# Mutating a helical minibinder against a Lentzea CGNR zinc finger protein

The starting design was a 68-residue minibinder that rested two helices against a CGNR zinc finger domain-containing protein from Lentzea. The target sequence may represent just one domain of that protein.

Target: MLALDFVNTLTAEEDRLPQWLAEQGLPWSEAVLELRGHVEAAVLAARDGREPDLAPVNAALRGAPAYEVLSWSGSVVRTKEREGDEVTRALAVLAGATADLLTSPAVLKVKTCEGPGCRLLFVPAHPRRRWCDPATCGNRVRVARYYQRHKD

Starting design: SEEAREALRKKIKENIYAGFRIDYQAYLAIAKASKKGSKIYNFAKRQQKRDVKNFLRLMRAVAAAFAQ

Computed backbone of the complex, before any changes:
């Protein structure tokens, strides 16, 4: 989910927002950085059944409304476009992805990873899954338990 | 003016990112075209790591320069 990928650019160890935006073909700005915090708070509030602060998300959506365009490339293709500068459009794209998550049943299933030093948000494949990546974060738990048993 | 100075600071940071994005995407394309673990693949990944560190260093330098 794009909204969770956006929030997860900030980890306990580093901020990966520049790399992630480059991979998405999106610009960086302080406004995008600020939106990430608002998106995280809104997702967690909605997950917990609390009223989210939708004002920053709605402001981003209003800044570059989507409209449909038809084009020809050997067939007729329908795409969404947005007007405005690159940053305003990026904010609207990220806010749109946030709206998709917030209005989905999946938002109620969002969990915080329980791996040591991991704070990633994810939607588990099944209700009892505790780690975002069992191969990575599950291994961290196994290694930590090994050292705890052998520190004496 | 204080508004003009703030606008310049933000513009400089956005321009620094634009250069970073071009290079990052080029190395990403090189890595995608390369066999994982090859010398070319490893070179592209090392350059991406260096570019991230340099980007963060430049962003801190801009912040320091404009804090005065």
């Amino acid at each position: 989910m794009l909204a969770l990928d956006f929030v997860n650019t900030l980890t306990a160890e580093e901020d990966r927002l520049p790399q992630w935006l480059a991979e998405q073909g999106l610009p960086w700005s302080e406004a995008v950085l600020e939106l990430r915090g608002h998106v995280e708070a809104a997702v967690l509030a909605a997950r917990d059944g609390r009223e989210p602060d939708l004002a920053p998300v709605n402001a981003a959506l209003r800044g570059a409304p989507a409209y449909e365009v038809l084009s020809w490339s050997g067939s007729v293709v329908r795409t969404k476009e947005r007007e405005g500068d690159e940053v305003t459009r990026a904010l609207a794209v990220l806010a749109g992805a946030t709206a998709d998550l917030l209005t989905s049943p999946a938002v109620l299933k969002v969990k915080t990873c329980e791996g040591p030093g991991c704070r990633l948000l994810f939607v588990p494949a099944h209700p009892r899954r505790r780690w975002c990546d069992p191969a990575t974060c599950g291994n961290r738990v196994r290694v930590a338990r090994y050292y705890q048993r052998h520190k004496d | 003016s204080e508004e003009a100075r703030e606008a310049l600071r933000k513009k400089i940071k956005e321009n620094i990112y634009a250069g970073f994005r071009i290079d990052y995407q080029a190395y990403l394309a090189i890595a995608k075209a390369s066999k994982k673990g090859s010398k070319i693949y490893n070179f592209a990944k090392r350059q991406q790591k260096r570019d991230v560190k340099n980007f963060l260093r430049l962003m801190r330098a801009v912040a320091a320069a404009f804090a005065q």

Helix 1 supplied most of the interface. Its Arg9 and Lys13 formed salt bridges with target Glu30, while Tyr17 lay against target Pro18, Pro27 and Trp28. Farther along, binder Phe20, Arg21, Tyr24 and Gln25 lined the target's short helix from Pro18 to Glu23 and the loop beyond it. From helix 2, Val52, Phe55 and Met59 met target Gln19, Pro18 and Trp28, respectively.

All structures and binding outcomes here are computational estimates, and none was measured. Each step mutated the working design, the best so far, and was compared with it.

## Step 1: L28R

L28R left the predicted chance of binding about the same. Leu28, on binder helix 1, had only grazed target Glu23. Arginine lay more fully against that glutamate but formed no salt bridge, and binder Lys13 and Val52 lost their packing with target Trp28 and Gln19. Gains and losses may have cancelled, and leucine stayed.

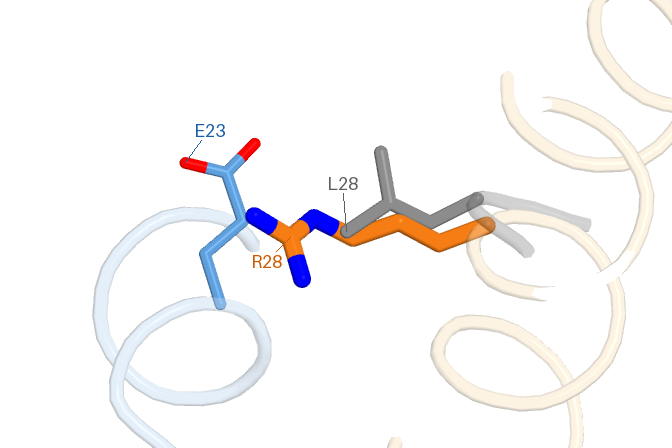
L28R beside target Glu23, with the old side chain gray, the new one orange and target residues blue, as in all the close-ups. Here and below, any dashes link polar atoms that lie close in one sampled model; only those that persist from model to model count as bonds in the text.

## Step 2: Y24N

With Y24N, the model judged binding less likely. Tyr24 on helix 1 had covered target Gln19, Ala22 and Glu23 and hydrogen-bonded to Glu23. The variant could not be placed reliably, but asparagine is probably too short to replace either the ring's surface or the hydroxyl's reach. Tyrosine was retained.

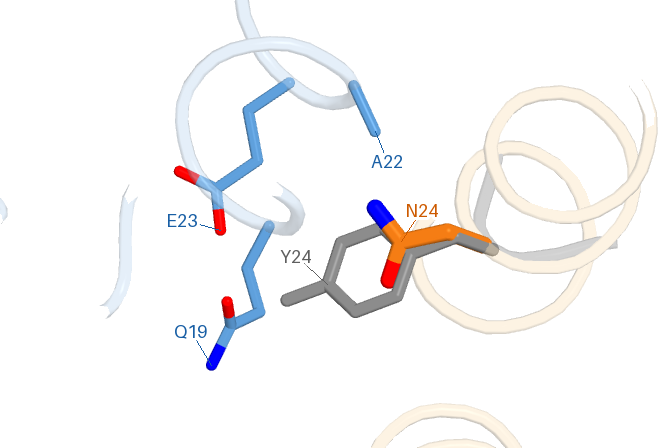
Y24N, overlaid on the earlier design's pose, with target Gln19, Ala22 and Glu23.

## Step 3: E14H

E14H was expected neither to help nor to hurt. Glu14 on helix 1 had brushed target Trp28 and Ser29, whereas histidine made no lasting contact. Binder Tyr17 also lost its packing against target Pro18, apparently at little cost. The position seemed peripheral, and the mutation was not adopted.

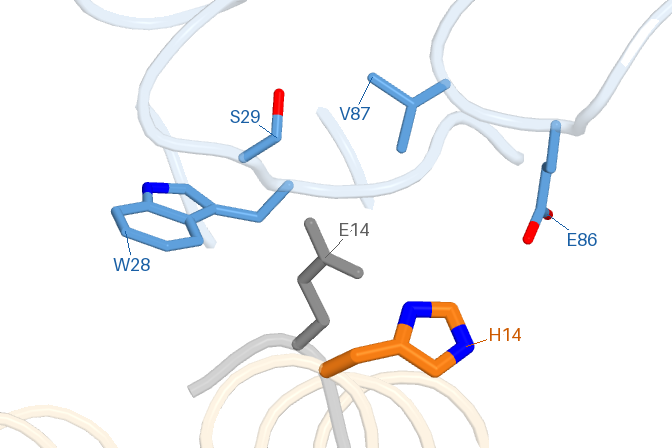
E14H near target Trp28, Ser29, Glu86 and Val87.

## Step 4: R9K

R9K was expected to hurt. Arg9, early in helix 1, had paired with target Glu30, and the lysine variant's position on the target was uncertain. Since the charge was conserved, arginine's longer reach or its forked hydrogen bonding to a carboxylate may have been what mattered. Arginine stayed.

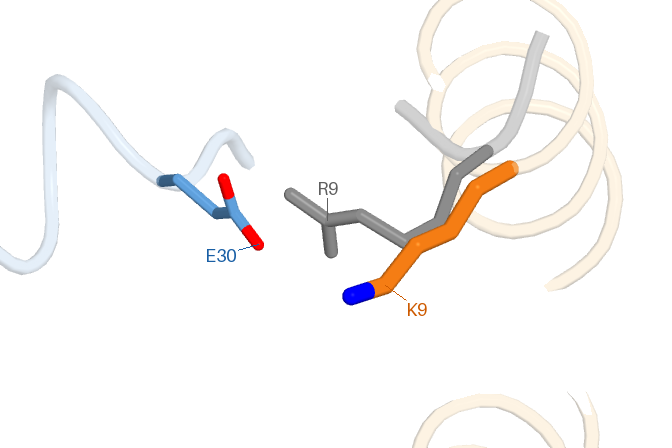
R9K next to target Glu30.

## Step 5: D51L

D51L made the design more likely to bind, by the model. Neither aspartate nor leucine at this helix 2 position held a contact with the target, so the interface did not explain the gain. Leucine's greater helix propensity, or one less negative charge near an acidic surface, could have contributed. D51L entered the working design.

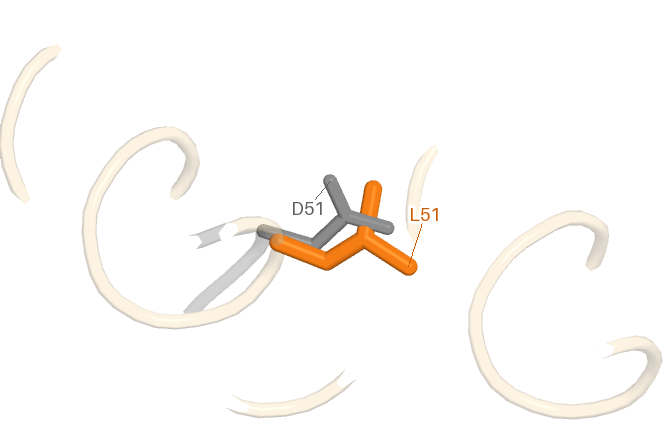
D51L, with no target residue close enough to be drawn.

## Step 6: R9A

The model rated R9A less likely to bind. Alanine gave up the salt bridge to target Glu30 and offered nothing in return. Binder Glu6 no longer sat near Glu30, but any relief from that repulsion was evidently insufficient. Together with the lysine result, this suggested a preference for arginine itself, which was kept.

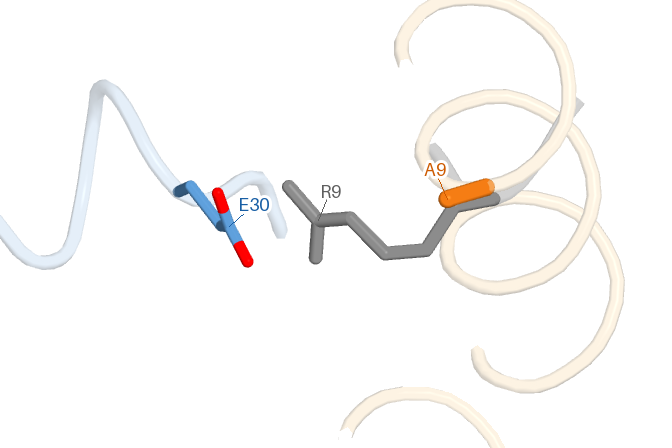
R9A next to target Glu30.

## Step 7: K10L/Y17R

K10L/Y17R was expected to hurt badly, and no dependable arrangement of the complex emerged. On helix 1, Lys10 had only skimmed target Glu30. Tyr17 had nestled among target Pro18, Pro27 and Trp28 and hydrogen-bonded to the backbone of Ala22 and Leu26. Losing an aromatic ring among these nonpolar rings seemed the likelier cause, though the mutations were not tested separately. Both were discarded.

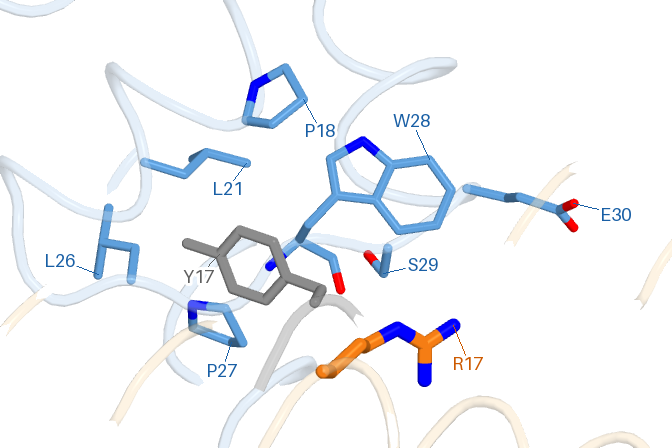
Y17R among target Pro18, Leu21, Leu26, Pro27, Trp28, Ser29 and Glu30.

## Step 8: F55K/M59I

Binding became far less likely, by the model, with F55K/M59I. On helix 2, Phe55 had leaned on target Pro18 and Met59 on target Trp28. The variant had no trustworthy placement. A charged lysine may suit the proline surface poorly, and branched isoleucine may not reach the tryptophan, but neither could be blamed alone. The pair was dropped.

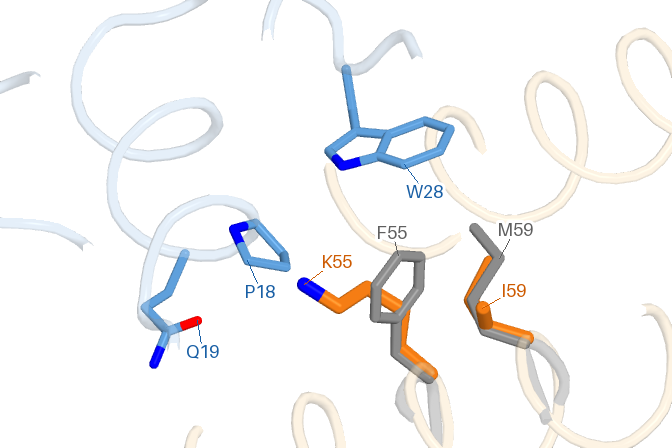
F55K/M59I, overlaid on the earlier design's pose, with target Pro18, Gln19 and Trp28.

## Step 9: L28E

L28E lowered the modelled likelihood of binding. In the working design, binder Leu28 now rested against target Glu23, and the glutamate variant could not be positioned with confidence. Repulsion between the carboxylates would fit this result and the earlier tolerance of arginine. Leucine remained.

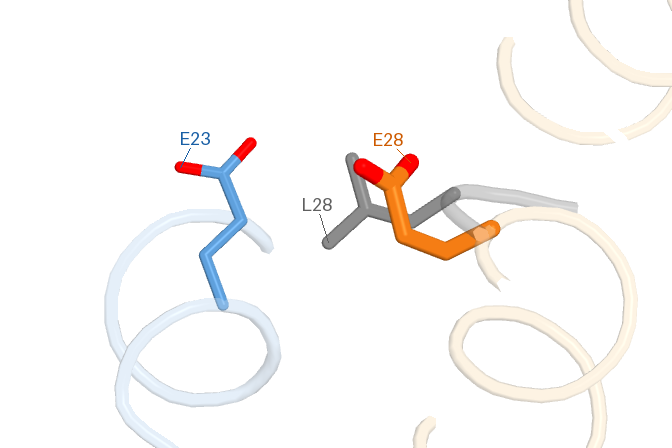
L28E beside target Glu23.

## Step 10: R21N

The prediction for R21N was that it would hurt. Arg21 on helix 1 had run along target Ala22 and Gly25, hydrogen-bonded to the Gly25 backbone and formed a salt bridge with Glu86. Short, neutral asparagine managed only a glancing contact with Ala22, and binder Phe20 came away from target Gln19. Length and charge both seemed useful, so arginine stayed.

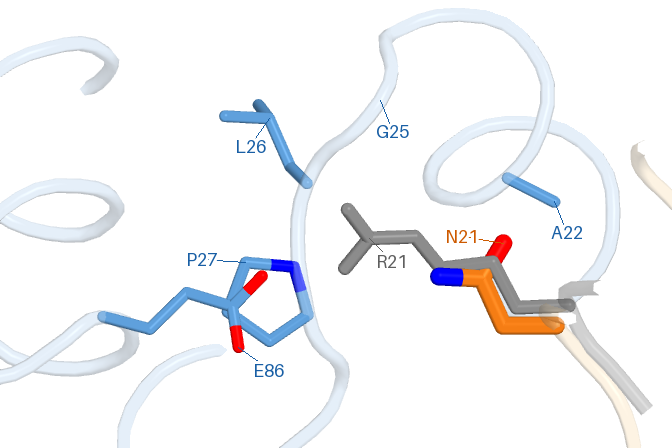
R21N with target Ala22, Gly25, Leu26, Pro27 and Glu86.

## Step 11: K10R/R21Y

K10R/R21Y was less likely to bind, by the model, and its binding mode was unresolved. Binder position 10 kept its positive charge at the fringe of target Glu30, but tyrosine at 21 could not reproduce the salt bridge to target Glu86. That loss would agree with the asparagine result, although K10R may have contributed. Neither was carried forward.

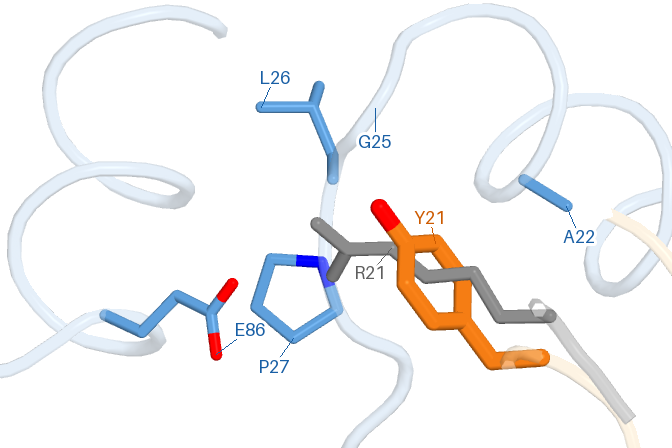
R21Y with target Ala22, Gly25, Leu26, Pro27 and Glu86.

## Step 12: Q25L

Q25L was also expected to hurt. Gln25 on helix 1 had hydrogen-bonded to the backbone of target Ala22. Leucine could only lie against that alanine, and binder Tyr24 lost its own contact with it. Backbone carbonyls near a helix end often need a donor, which may explain the preference for glutamine. The mutation was set aside.

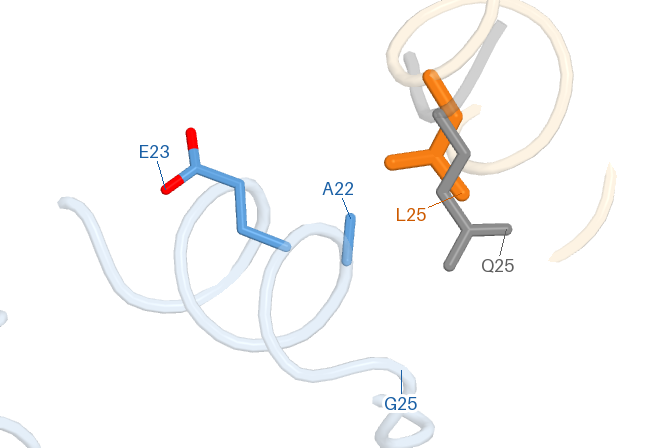
Q25L near target Ala22, Glu23 and Gly25.

## Step 13: V52Y

V52Y made binding far more likely, by the model. Val52 on helix 2 had reached only target Gln19. Tyrosine covered Pro18 as well and hydrogen-bonded to the backbone of target Asp15. Elsewhere, binder Glu14 settled against target Ser29, and binder Arg21 against target Leu26. The larger side chain appeared to fill unused space and anchor its polar tip. V52Y joined D51L in the working design.

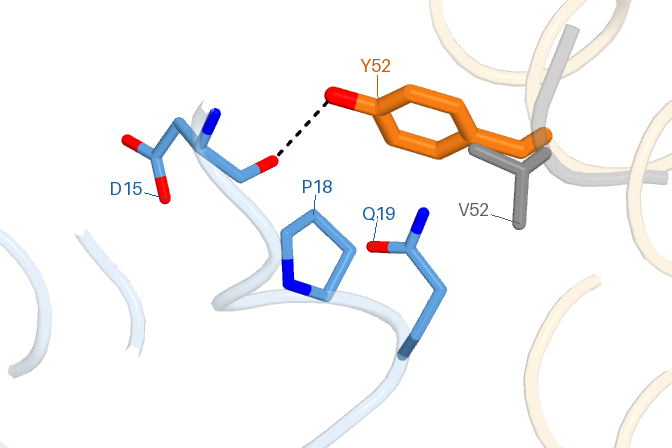
V52Y with target Asp15, Pro18 and Gln19.

## Step 14: L56Q

Predicted binding hardly changed with L56Q. Neither side chain at this helix 2 position engaged the target consistently, which probably explained the tolerance. Binder Arg21 lost its packing against target Gly25 without evident penalty. The working design kept leucine.

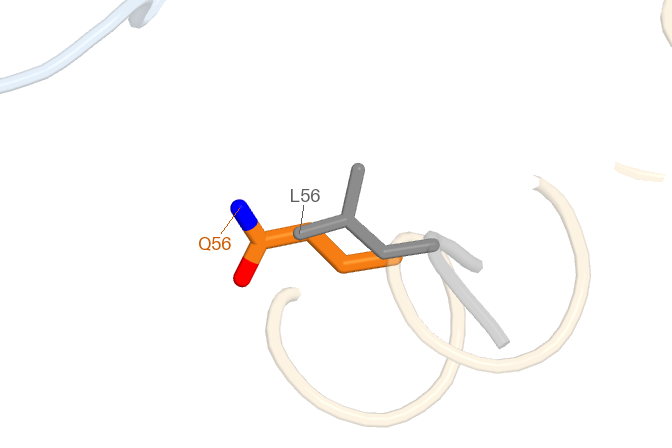
L56Q, with no target residue near enough to be shown.

## Step 15: K13E/Y52M

The model expected K13E/Y52M to hurt. Glutamate at binder position 13 still lay against target Trp28 but lost lysine's salt bridge to Glu30. Methionine at 52 still covered target Pro18 and Gln19 but lacked the hydrogen bond to Asp15. Binder Phe20 and Tyr24 also lost packing with target Gln19 and Glu23, respectively. Either lost polar interaction could have mattered, and both mutations were rejected.

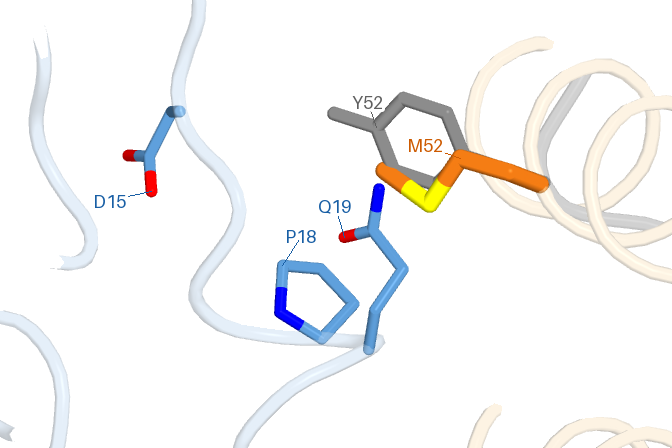
Y52M with target Asp15, Pro18 and Gln19.

## Step 16: L28R/M59H

L28R/M59H was much less likely to bind, by the model. Binder Leu28 had touched target Glu23 and Met59 had touched target Trp28, but the variant gave no reliable complex to inspect. L28R alone had been neutral in an earlier background, so the drop could have come from histidine, the combination or the changed background. The pair was not kept.

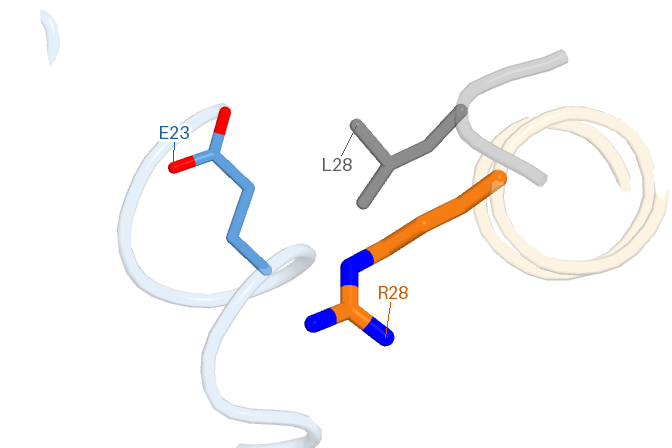
L28R beside target Glu23.

## Step 17: M59H/A63D

M59H/A63D was expected to help. On helix 2, histidine preserved methionine's contact with target Trp28, a reasonable pairing of rings. Ala63 had made no persistent contact, and aspartate put a negative charge near target Glu30, which would normally be unfavorable. The contacts therefore did not explain the gain, and neither mutation could take sole credit, though histidine was evidently acceptable in this setting. Both entered the working design.

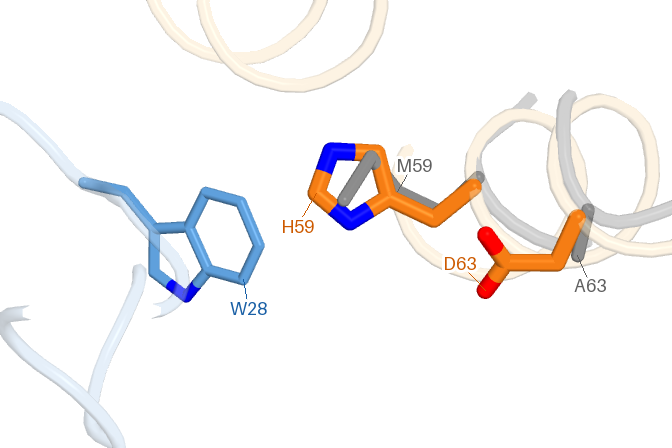
M59H/A63D with target Trp28.

## Step 18: F20Q

F20Q sharply reduced the predicted likelihood of binding. Phe20 on helix 1 had covered target Pro18 and Gln19, while glutamine held no stable contact. Binder Tyr24 lost its packing against target Glu23, and a new contact between binder Phe55 and target Trp28 did not compensate. A broad nonpolar face seemed important here, and phenylalanine stayed.

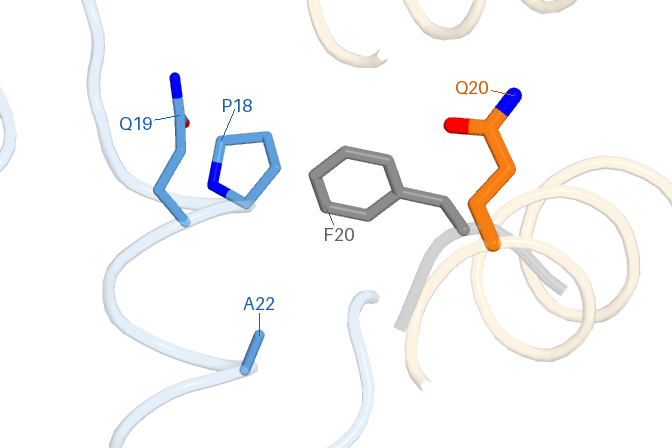
F20Q with target Pro18, Gln19 and Ala22.

## What this target wants from a binder

The best design came from step 17 and carried D51L/V52Y/M59H/A63D. It was far more likely to bind than the starting design, by the model, and its interface was predicted with confidence.

Final design: SEEAREALRKKIKENIYAGFRIDYQAYLAIAKASKKGSKIYNFAKRQQKRLYKNFLRLHRAVDAAFAQ

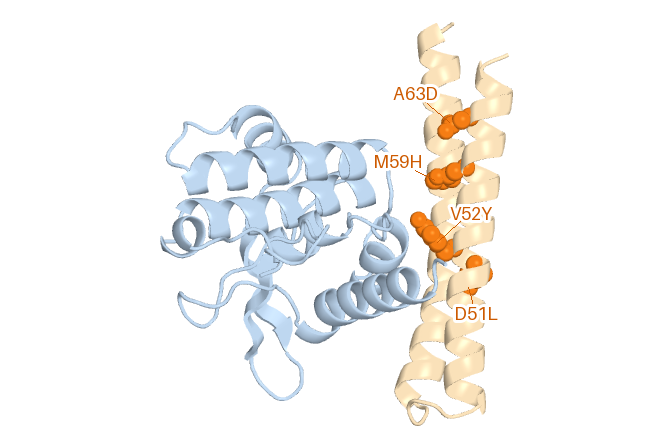
The final complex, with the target pale blue, the binder pale orange and side chains that differ from the start as orange spheres.

The predictions favored aromatic cover over target Pro18 and its neighbors. Phe20 and Tyr24 had direct support from single mutations, as did Tyr52, which combined a ring with a backbone hydrogen bond. Tyr17 and Phe55 belonged to the same cluster, but were changed only in pairs. At binder position 59, methionine or histidine could lie against target Trp28.

Around this patch, the model preferred long polar side chains: Arg9 toward target Glu30, Arg21 toward target Glu86 and the loop backbone, and Gln25 toward the backbone of target Ala22. Lys13 probably helped at Glu30 too. Leucine was favored over aspartate at binder position 51 without touching the target, while positions 14 and 56 tolerated the substitutions tried.

The predictions argued against replacing the aromatics with smaller or charged side chains, shortening the arginines, trading the Gln25 hydrogen bond for nonpolar contact, or placing an acid at binder position 28 beside target Glu23.